# Swapping side chains in an antibody against a FeoA-like protein

The target is the ferrous iron transporter FeoA-like domain-containing protein from Bacillota.

Target sequence: MPKKLTEIPVECPCFVQEVRGEGYLRLFDLGFFRDSRVLPLYECAGGGTRVYRVKDTLIALRDADAARIFVEEGM

Starting antibody, numbered sequentially along each chain: VH: QVQLVQSGAEVKKPGASVKVSCKAFGYTFTGSFIHWVRQAPGQGLEWVGWIAAGSGRTNYAQKFQGRVTMTRDTSISTAYMELSRLRSDDTAVYYCARQDTLSDYLDIWGQGTMVTVSS VL: DIQMTQSPSSVSASVGDRVTIACRASESVGDDLNWYQQRPGKAPQLLIYAASTLQSGVPSRFSGSGSGTDFTLTINSLQPEDFATYYCQQSYRWHLTFGGGTKLEIK

Predicted starting complex, target first:
Amino acid sequence: MPKKLTEIPVECPCFVQEVRGEGYLRLFDLGFFRDSRVLPLYECAGGGTRVYRVKDTLIALRDADAARIFVEEGM
Amino acid sequence: QVQLVQSGAEVKKPGASVKVSCKAFGYTFTGSFIHWVRQAPGQGLEWVGWIAAGSGRTNYAQKFQGRVTMTRDTSISTAYMELSRLRSDDTAVYYCARQDTLSDYLDIWGQGTMVTVSS
Amino acid sequence: DIQMTQSPSSVSASVGDRVTIACRASESVGDDLNWYQQRPGKAPQLLIYAASTLQSGVPSRFSGSGSGTDFTLTINSLQPEDFATYYCQQSYRWHLTFGGGTKLEIK
Repeated sequence: MPKKLTEIPVECPCFVQEVRGEGYLRLFDLGFFRDSRVLPLYECAGGGTRVYRVKDTLIALRDADAARIFVEEGM
Repeated sequence: QVQLVQSGAEVKKPGASVKVSCKAFGYTFTGSFIHWVRQAPGQGLEWVGWIAAGSGRTNYAQKFQGRVTMTRDTSISTAYMELSRLRSDDTAVYYCARQDTLSDYLDIWGQGTMVTVSS
Repeated sequence: DIQMTQSPSSVSASVGDRVTIACRASESVGDDLNWYQQRPGKAPQLLIYAASTLQSGVPSRFSGSGSGTDFTLTINSLQPEDFATYYCQQSYRWHLTFGGGTKLEIK
């Protein structure tokens, strides 16, 4: 069963299966499309936002946005 | 200069355990994964697992599940691999290698630690 | 796990020759394919990453190509120091896997 990106621990790689909800095109433009490898790196100060590595870029996502990204844990 | 320096060679009997250390120099240890890769005499490279130096999270090759434990001590920038219930086919050189969290390759390798398992 | 198959397992060649080594993945790895050189008695060293990008300090006679499942390493005009074993390695899945190696020997 796919997990939300917010459920993936930091430093655990995963792969995008699907993005749900309105505004998905922005997430696609940031690199969160099917089969993209994503690595959660760390939680930002204050909480509610994490930094993710997608390809060669770092993207900060609020948890509300990251929860719309569904992933397969990758090993 | 960036380097990984490993502990010295070990000779063990079957059934024993071995713990190899890998000390990092010249870079931010917690911004990396440390991989362990072994090579039996005359053979190819075999991935054992990785430890995330920042979180301590580990992932092991299926073959080693239940026998390998990877740990680290961030205060001395050192990673460890312990392999238990040794047998003769564990005889190999064990390498540690760095993956920076921003990359997908092993750019710095330790010198290797020979572990010999003989009765 | 993704199986990596290298060919040939060994090759005998002369200084000045051109050598091509193949690597095949059991499923697509995109361009997450690396090449390592291991000289006798030494640790492996990164040679090429992202299928075709040369690591700093690597001579331009080395090149890598391919994507998906089929990759090649090419060495133009072999030098004496190039006689070593070469490994491909996928890093798309972080259960890393290596090819079986290709030993390049002097003829």

All structures and effects of swaps are computed predictions, not measurements.

## Round 1: heavy glutamine 99 to glutamate and aspartate 104 to glutamate; light aspartate 32 to lysine

What does rearranging these charges do?

Prediction: The swaps are expected to hurt badly, so the starting design remains the reference, the best so far. Heavy Asp104 and light Asp32 originally form salt bridges with target Arg37, and Asp104 also with target Arg53. Lysine may repel Arg37, but the variant cannot be placed reliably.

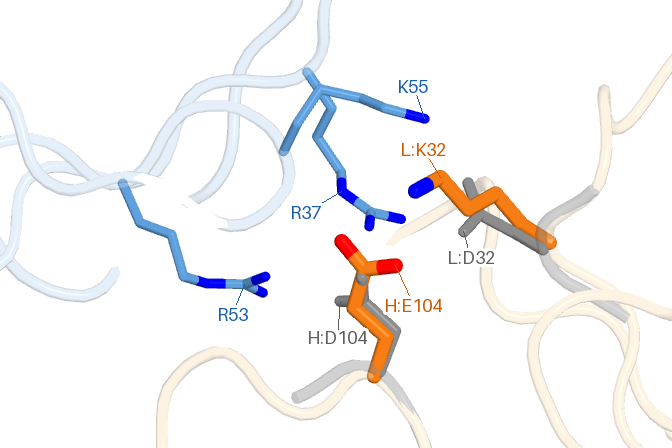
Heavy Glu104 and light Lys32 overlaid on the reference pose near target Arg37 and Arg53, with old side chains gray, new ones orange and target residues blue. Only one of the repeated predictions is pictured each time, with dashes for its possible hydrogen bonds; only those that persist from model to model count as bonds in the text.

## Round 2: heavy glycine 54 to arginine, arginine 57 to alanine and serine 103 to threonine

Does moving an arginine along CDR-H2 matter?

Prediction: Little change is expected, and the reference stays. Heavy Arg54 gains a salt bridge to target Glu11, while Ala57 gives up packing against target Pro9 and Cys12, perhaps an even trade. Heavy Thr103 keeps the backbone hydrogen bond to target Arg53.

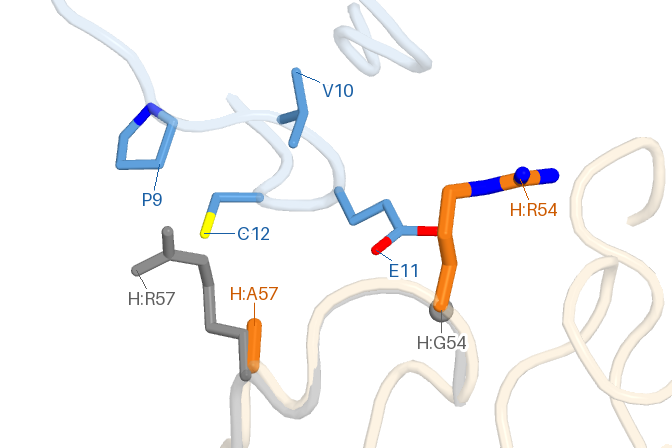
Heavy Arg54 and Ala57 with target Pro9, Glu11 and Cys12.

## Round 3: heavy alanine 52 to lysine; light aspartate 31 to glutamate and histidine 95 to tryptophan

How do three larger side chains fare?

Prediction: They are expected to hurt severely. In the reference, heavy Ala52 lies against target Glu11, light His95 meets target Met75, and light Asp31 grazes target Lys55. Crowding is plausible, though no dependable structure shows it.

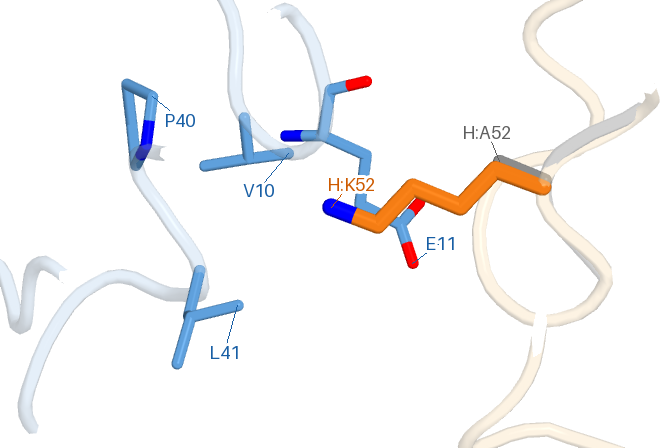
Heavy Lys52 overlaid on the reference pose near target Glu11 and Leu41.

## Round 4: heavy arginine 57 to valine; light aspartate 32 to tryptophan, arginine 93 to serine and tryptophan 94 to isoleucine

What follows from removing three charges?

Prediction: This set is expected to hurt greatly. It removes light Asp32's charge beside target Arg37 and shrinks the CDR-L3 side chains covering target Pro13, Phe15, Leu39 and Met75. Either could matter, and the variant's placement is uncertain.

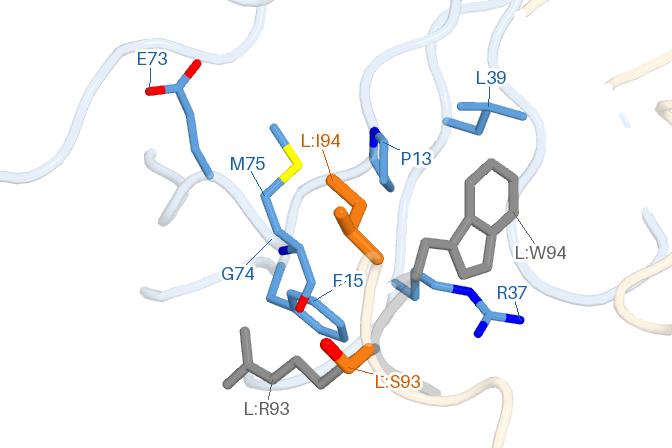
Light Ile94 and Ser93 overlaid on the reference pose near target Pro13, Phe15 and Leu39.

## Round 5: heavy arginine 57 to tyrosine and aspartate 104 to alanine

What if only heavy residues lose their charges?

Prediction: The pair is expected to hurt sharply, and no convincing complex emerges. Alanine cannot reproduce heavy Asp104's salt bridges to target Arg37 and Arg53, a likely cause, although heavy Arg57's packing is also at stake.

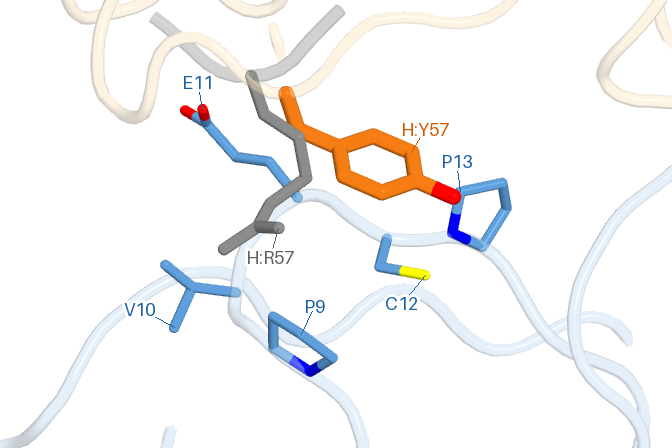
Heavy Tyr57 with target Pro9, Cys12 and Pro13.

## Round 6: heavy tryptophan 50 to leucine and glycine 54 to arginine

What does redistributing bulk in CDR-H2 do?

Prediction: It is expected to help, and both swaps enter the reference. Heavy Trp50 grazes target Glu11 and Pro13, whereas Leu50 brushes target Met75. Heavy position 54 only skims target Glu11 before and after. These faint contacts do not explain the gain.

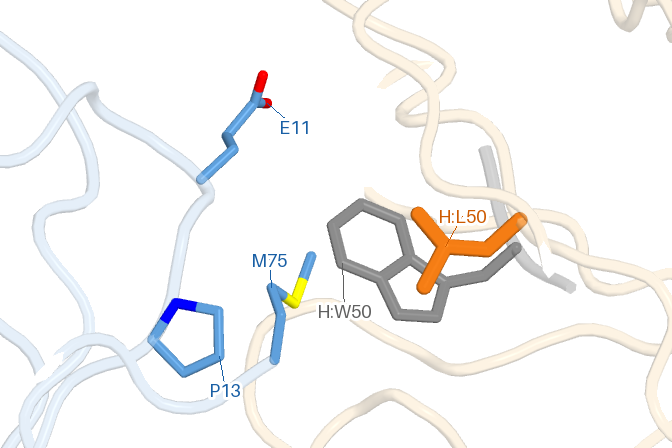
Heavy Leu50 with target Glu11, Pro13 and Met75.

## Round 7: heavy leucine 102 to valine; light arginine 93 to asparagine and tryptophan 94 to phenylalanine

How do smaller residues suit both CDR3 loops?

Prediction: They are expected to hurt considerably. Heavy Leu102 rests on target Leu58, light Arg93 on target Phe15, and light Trp94 on target Pro13, Leu39 and Met75. Shorter replacements may leave these nonpolar surfaces uncovered, but their positions are unresolved.

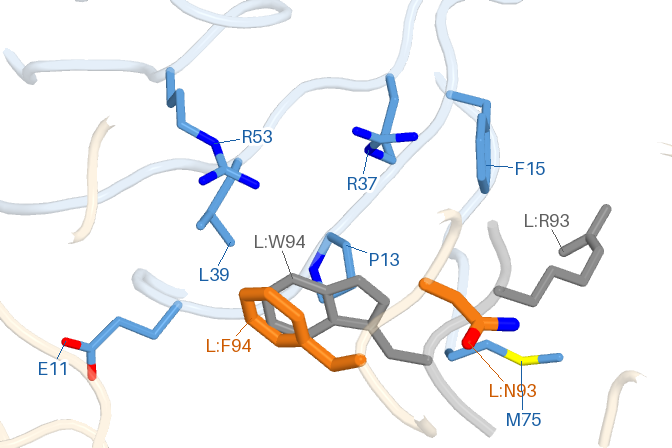
Light Phe94 and Asn93 with target Pro13, Phe15 and Leu39.

## Round 8: heavy alanine 53 to leucine and serine 103 to threonine; light serine 91 to glutamine

What happens when three small residues grow?

Prediction: Together they are expected to help, and all are carried forward. Heavy Leu53 now just reaches target Glu11. Heavy Thr103 and light Gln91 retain backbone hydrogen bonds to target Arg53 and Arg37, respectively. The contacts change too little to reveal a cause.

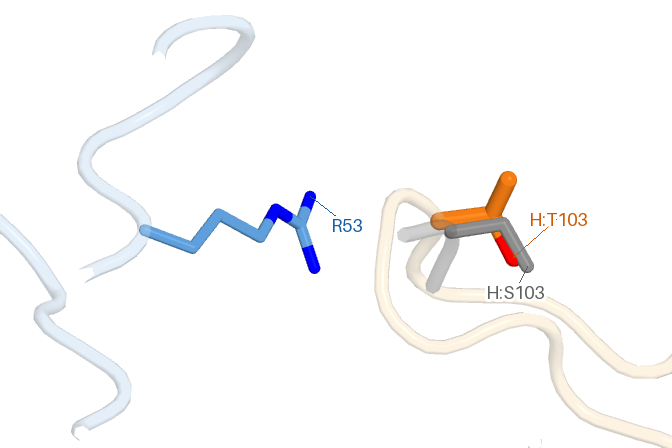
Heavy Thr103 with target Arg53.

## Round 9: heavy phenylalanine 33 to tyrosine and aspartate 104 to proline; light aspartate 32 to alanine and glutamine 91 to leucine

How do nonpolar residues compare with the aspartates?

Prediction: The combination is expected to hurt badly and yields no trustworthy pose. Both acidic partners of target Arg37 disappear, probably the main cost. Changing heavy Phe33, which contacts target Glu11 and Leu39, may contribute.

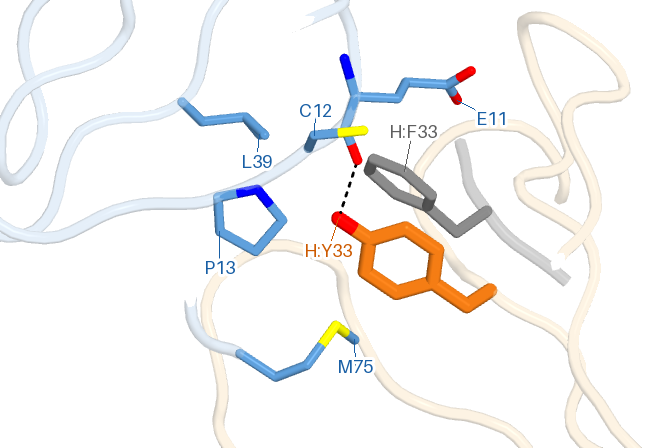
Heavy Tyr33 with target Glu11 and Leu39.

## Round 10: heavy arginine 57 to tyrosine; light tyrosine 92 to methionine and tryptophan 94 to lysine

What if CDR-L3 trades rings for flexible chains?

Prediction: These swaps are expected to hurt greatly. Heavy Tyr57 still meets target Cys12, and light Met92 keeps tyrosine's contacts. Light Lys94, however, loses tryptophan's broad packing and backbone hydrogen bond with target Gly74. Light Arg93 shifts its salt bridge from target Glu72 to Asp35, and light Asp31 gains one with target Lys55, apparently without compensating.

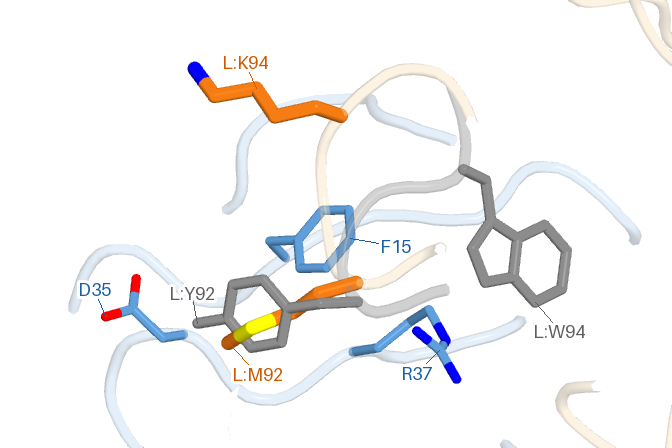
Light Lys94 and Met92 near target Phe15, Asp35 and Arg37, with the reference overlaid on the new pose.

## Round 11: heavy phenylalanine 33 to tryptophan and arginine 54 to glutamate; light tyrosine 92 to arginine

What do a larger ring and altered charges bring?

Prediction: They are expected to hurt severely. Heavy Trp33 preserves its contacts, but Glu54 leaves target Tyr42 for the like-charged Glu11. Light Arg92 loses the backbone hydrogen bond to target Arg37, so repulsion may act at both sites. Light Trp94 also slips off target Leu39.

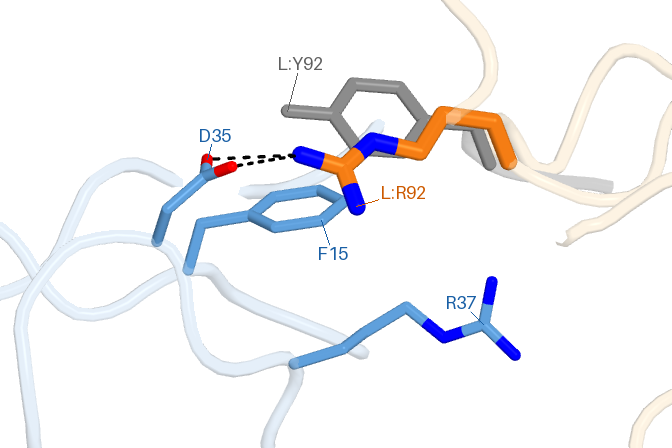
Light Arg92 with target Phe15, Asp35 and Arg37.

## Round 12: heavy arginine 54 to aspartate, arginine 57 to lysine and aspartate 104 to serine

How does an all-polar exchange fare?

Prediction: It is expected to hurt sharply, leaving the complex poorly defined. Heavy Ser104 lacks the charge that pairs with target Arg37 and Arg53. Packing by the replaced heavy arginines against target Tyr42, Pro9 and Cys12 may also suffer.

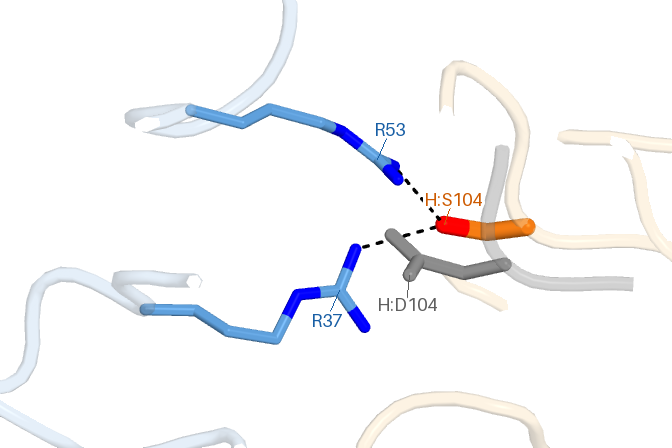
Heavy Ser104 with target Arg37 and Arg53.

## Round 13: heavy serine 55 to arginine and threonine 103 to tryptophan; light tryptophan 94 to glutamine

What if bulk shifts to the heavy chain?

Prediction: The shift is expected to hurt a great deal. Heavy Arg55 reaches target Val10 but loses serine's side-chain hydrogen bond to target Glu11. Heavy positions 102 and 103 lose their backbone bonds to target Arg53, and light Gln94 releases target Leu39 and Gly74. Any of these could contribute.

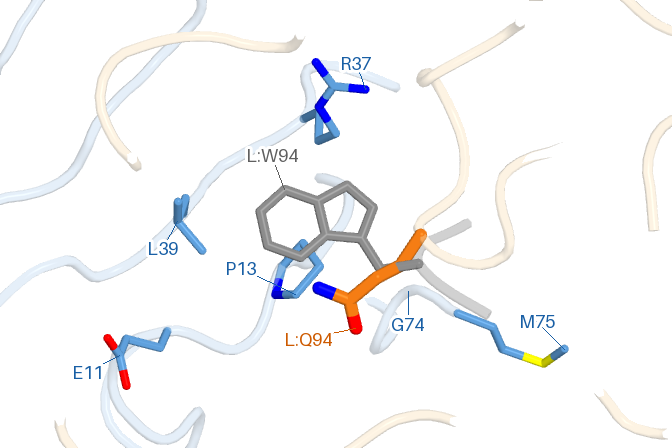
Light Gln94 with target Pro13, Leu39 and Met75.

## Round 14: heavy arginine 54 to glycine; light tryptophan 94 to arginine

What does trading an arginine between chains do?

Prediction: This is expected to hurt badly. Heavy Gly54 exchanges packing on target Tyr42 for a backbone bond to target Glu11. Light Arg94 holds target Pro13 and Met75 but loses Leu39 and Gly74, suggesting that it substitutes poorly for a broad ring.

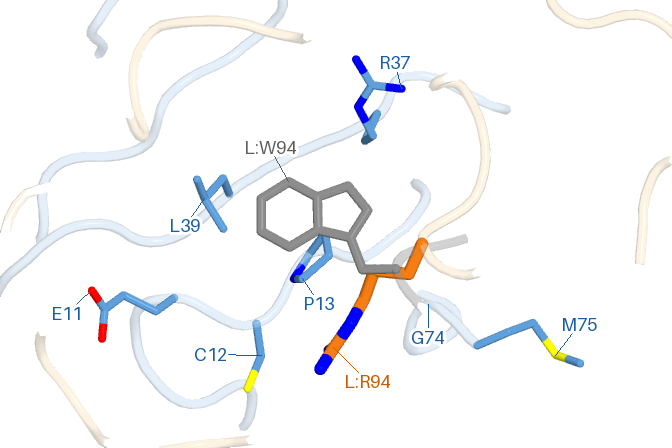
Light Arg94 with target Pro13, Leu39 and Gly74.

## Round 15: heavy leucine 50 to tryptophan, alanine 52 to glycine and arginine 57 to isoleucine; light histidine 95 to asparagine

How does heavy Trp50 fare among new neighbors?

Prediction: The set is expected to help and becomes the reference. Heavy Trp50 settles against target Met75, with which light Asn95 adds a backbone-to-backbone hydrogen bond, while light Trp94 lets go of it. Heavy Gly52 eases off target Glu11, perhaps permitting heavy Leu53's new backbone bond there. Heavy Ile57 still covers target Pro9 and Cys12. No single swap can be credited.

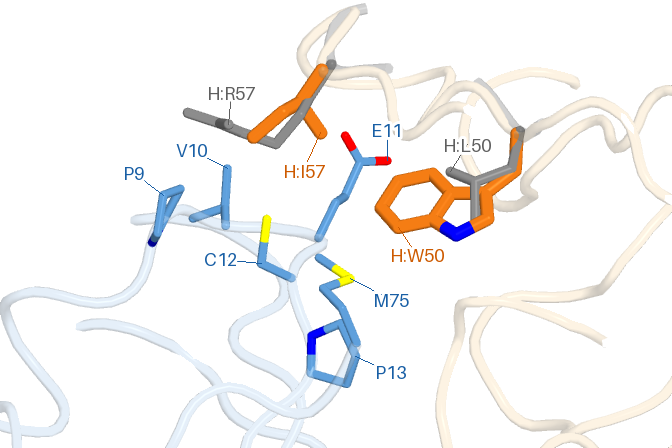
Heavy Ile57 and Trp50 with target Pro9, Cys12 and Met75.

## What this target wants

The round 15 design is the best overall, predicted to be far better than the start. It carries heavy Gly52, Leu53, Arg54, Ile57 and Thr103 with light Gln91 and Asn95, and heavy Trp50 is restored.

Final sequence: VH: QVQLVQSGAEVKKPGASVKVSCKAFGYTFTGSFIHWVRQAPGQGLEWVGWIGLRSGITNYAQKFQGRVTMTRDTSISTAYMELSRLRSDDTAVYYCARQDTLTDYLDIWGQGTMVTVSS VL: DIQMTQSPSSVSASVGDRVTIACRASESVGDDLNWYQQRPGKAPQLLIYAASTLQSGVPSRFSGSGSGTDFTLTINSLQPEDFATYYCQQQYRWNLTFGGGTKLEIK

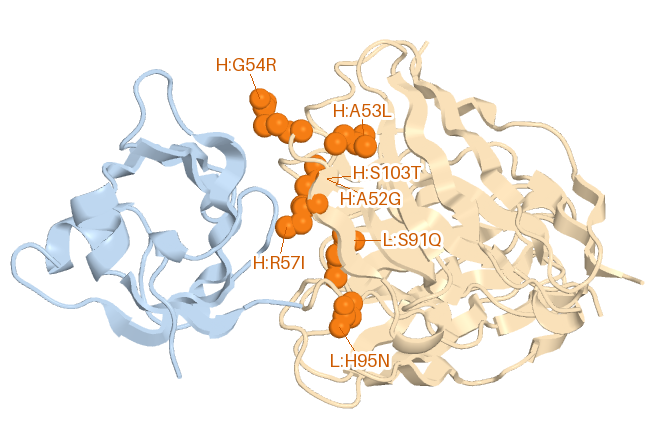
The final complex, with target pale blue, binder pale orange and side chains differing from the start as orange spheres.

The predictions favor aspartates at heavy 104 and light 32, facing the target's Arg37 and Arg53 patch. They also favor heavy Phe33 and light Tyr92, Arg93 and Trp94 over the surface formed by target Pro13, Phe15 and Leu39. Target Glu11 appears to suit heavy Ser55 and a small residue at heavy 52, while heavy 57 needs packing but apparently no charge. Heavy Trp50 and light Asn95 hold target Met75.

Because swaps always come in groups, each preference is an inference. Still, the predictions argue against removing either aspartate, replacing light Trp94, or putting a bulky residue at heavy 103, where the backbone bonds to target Arg53.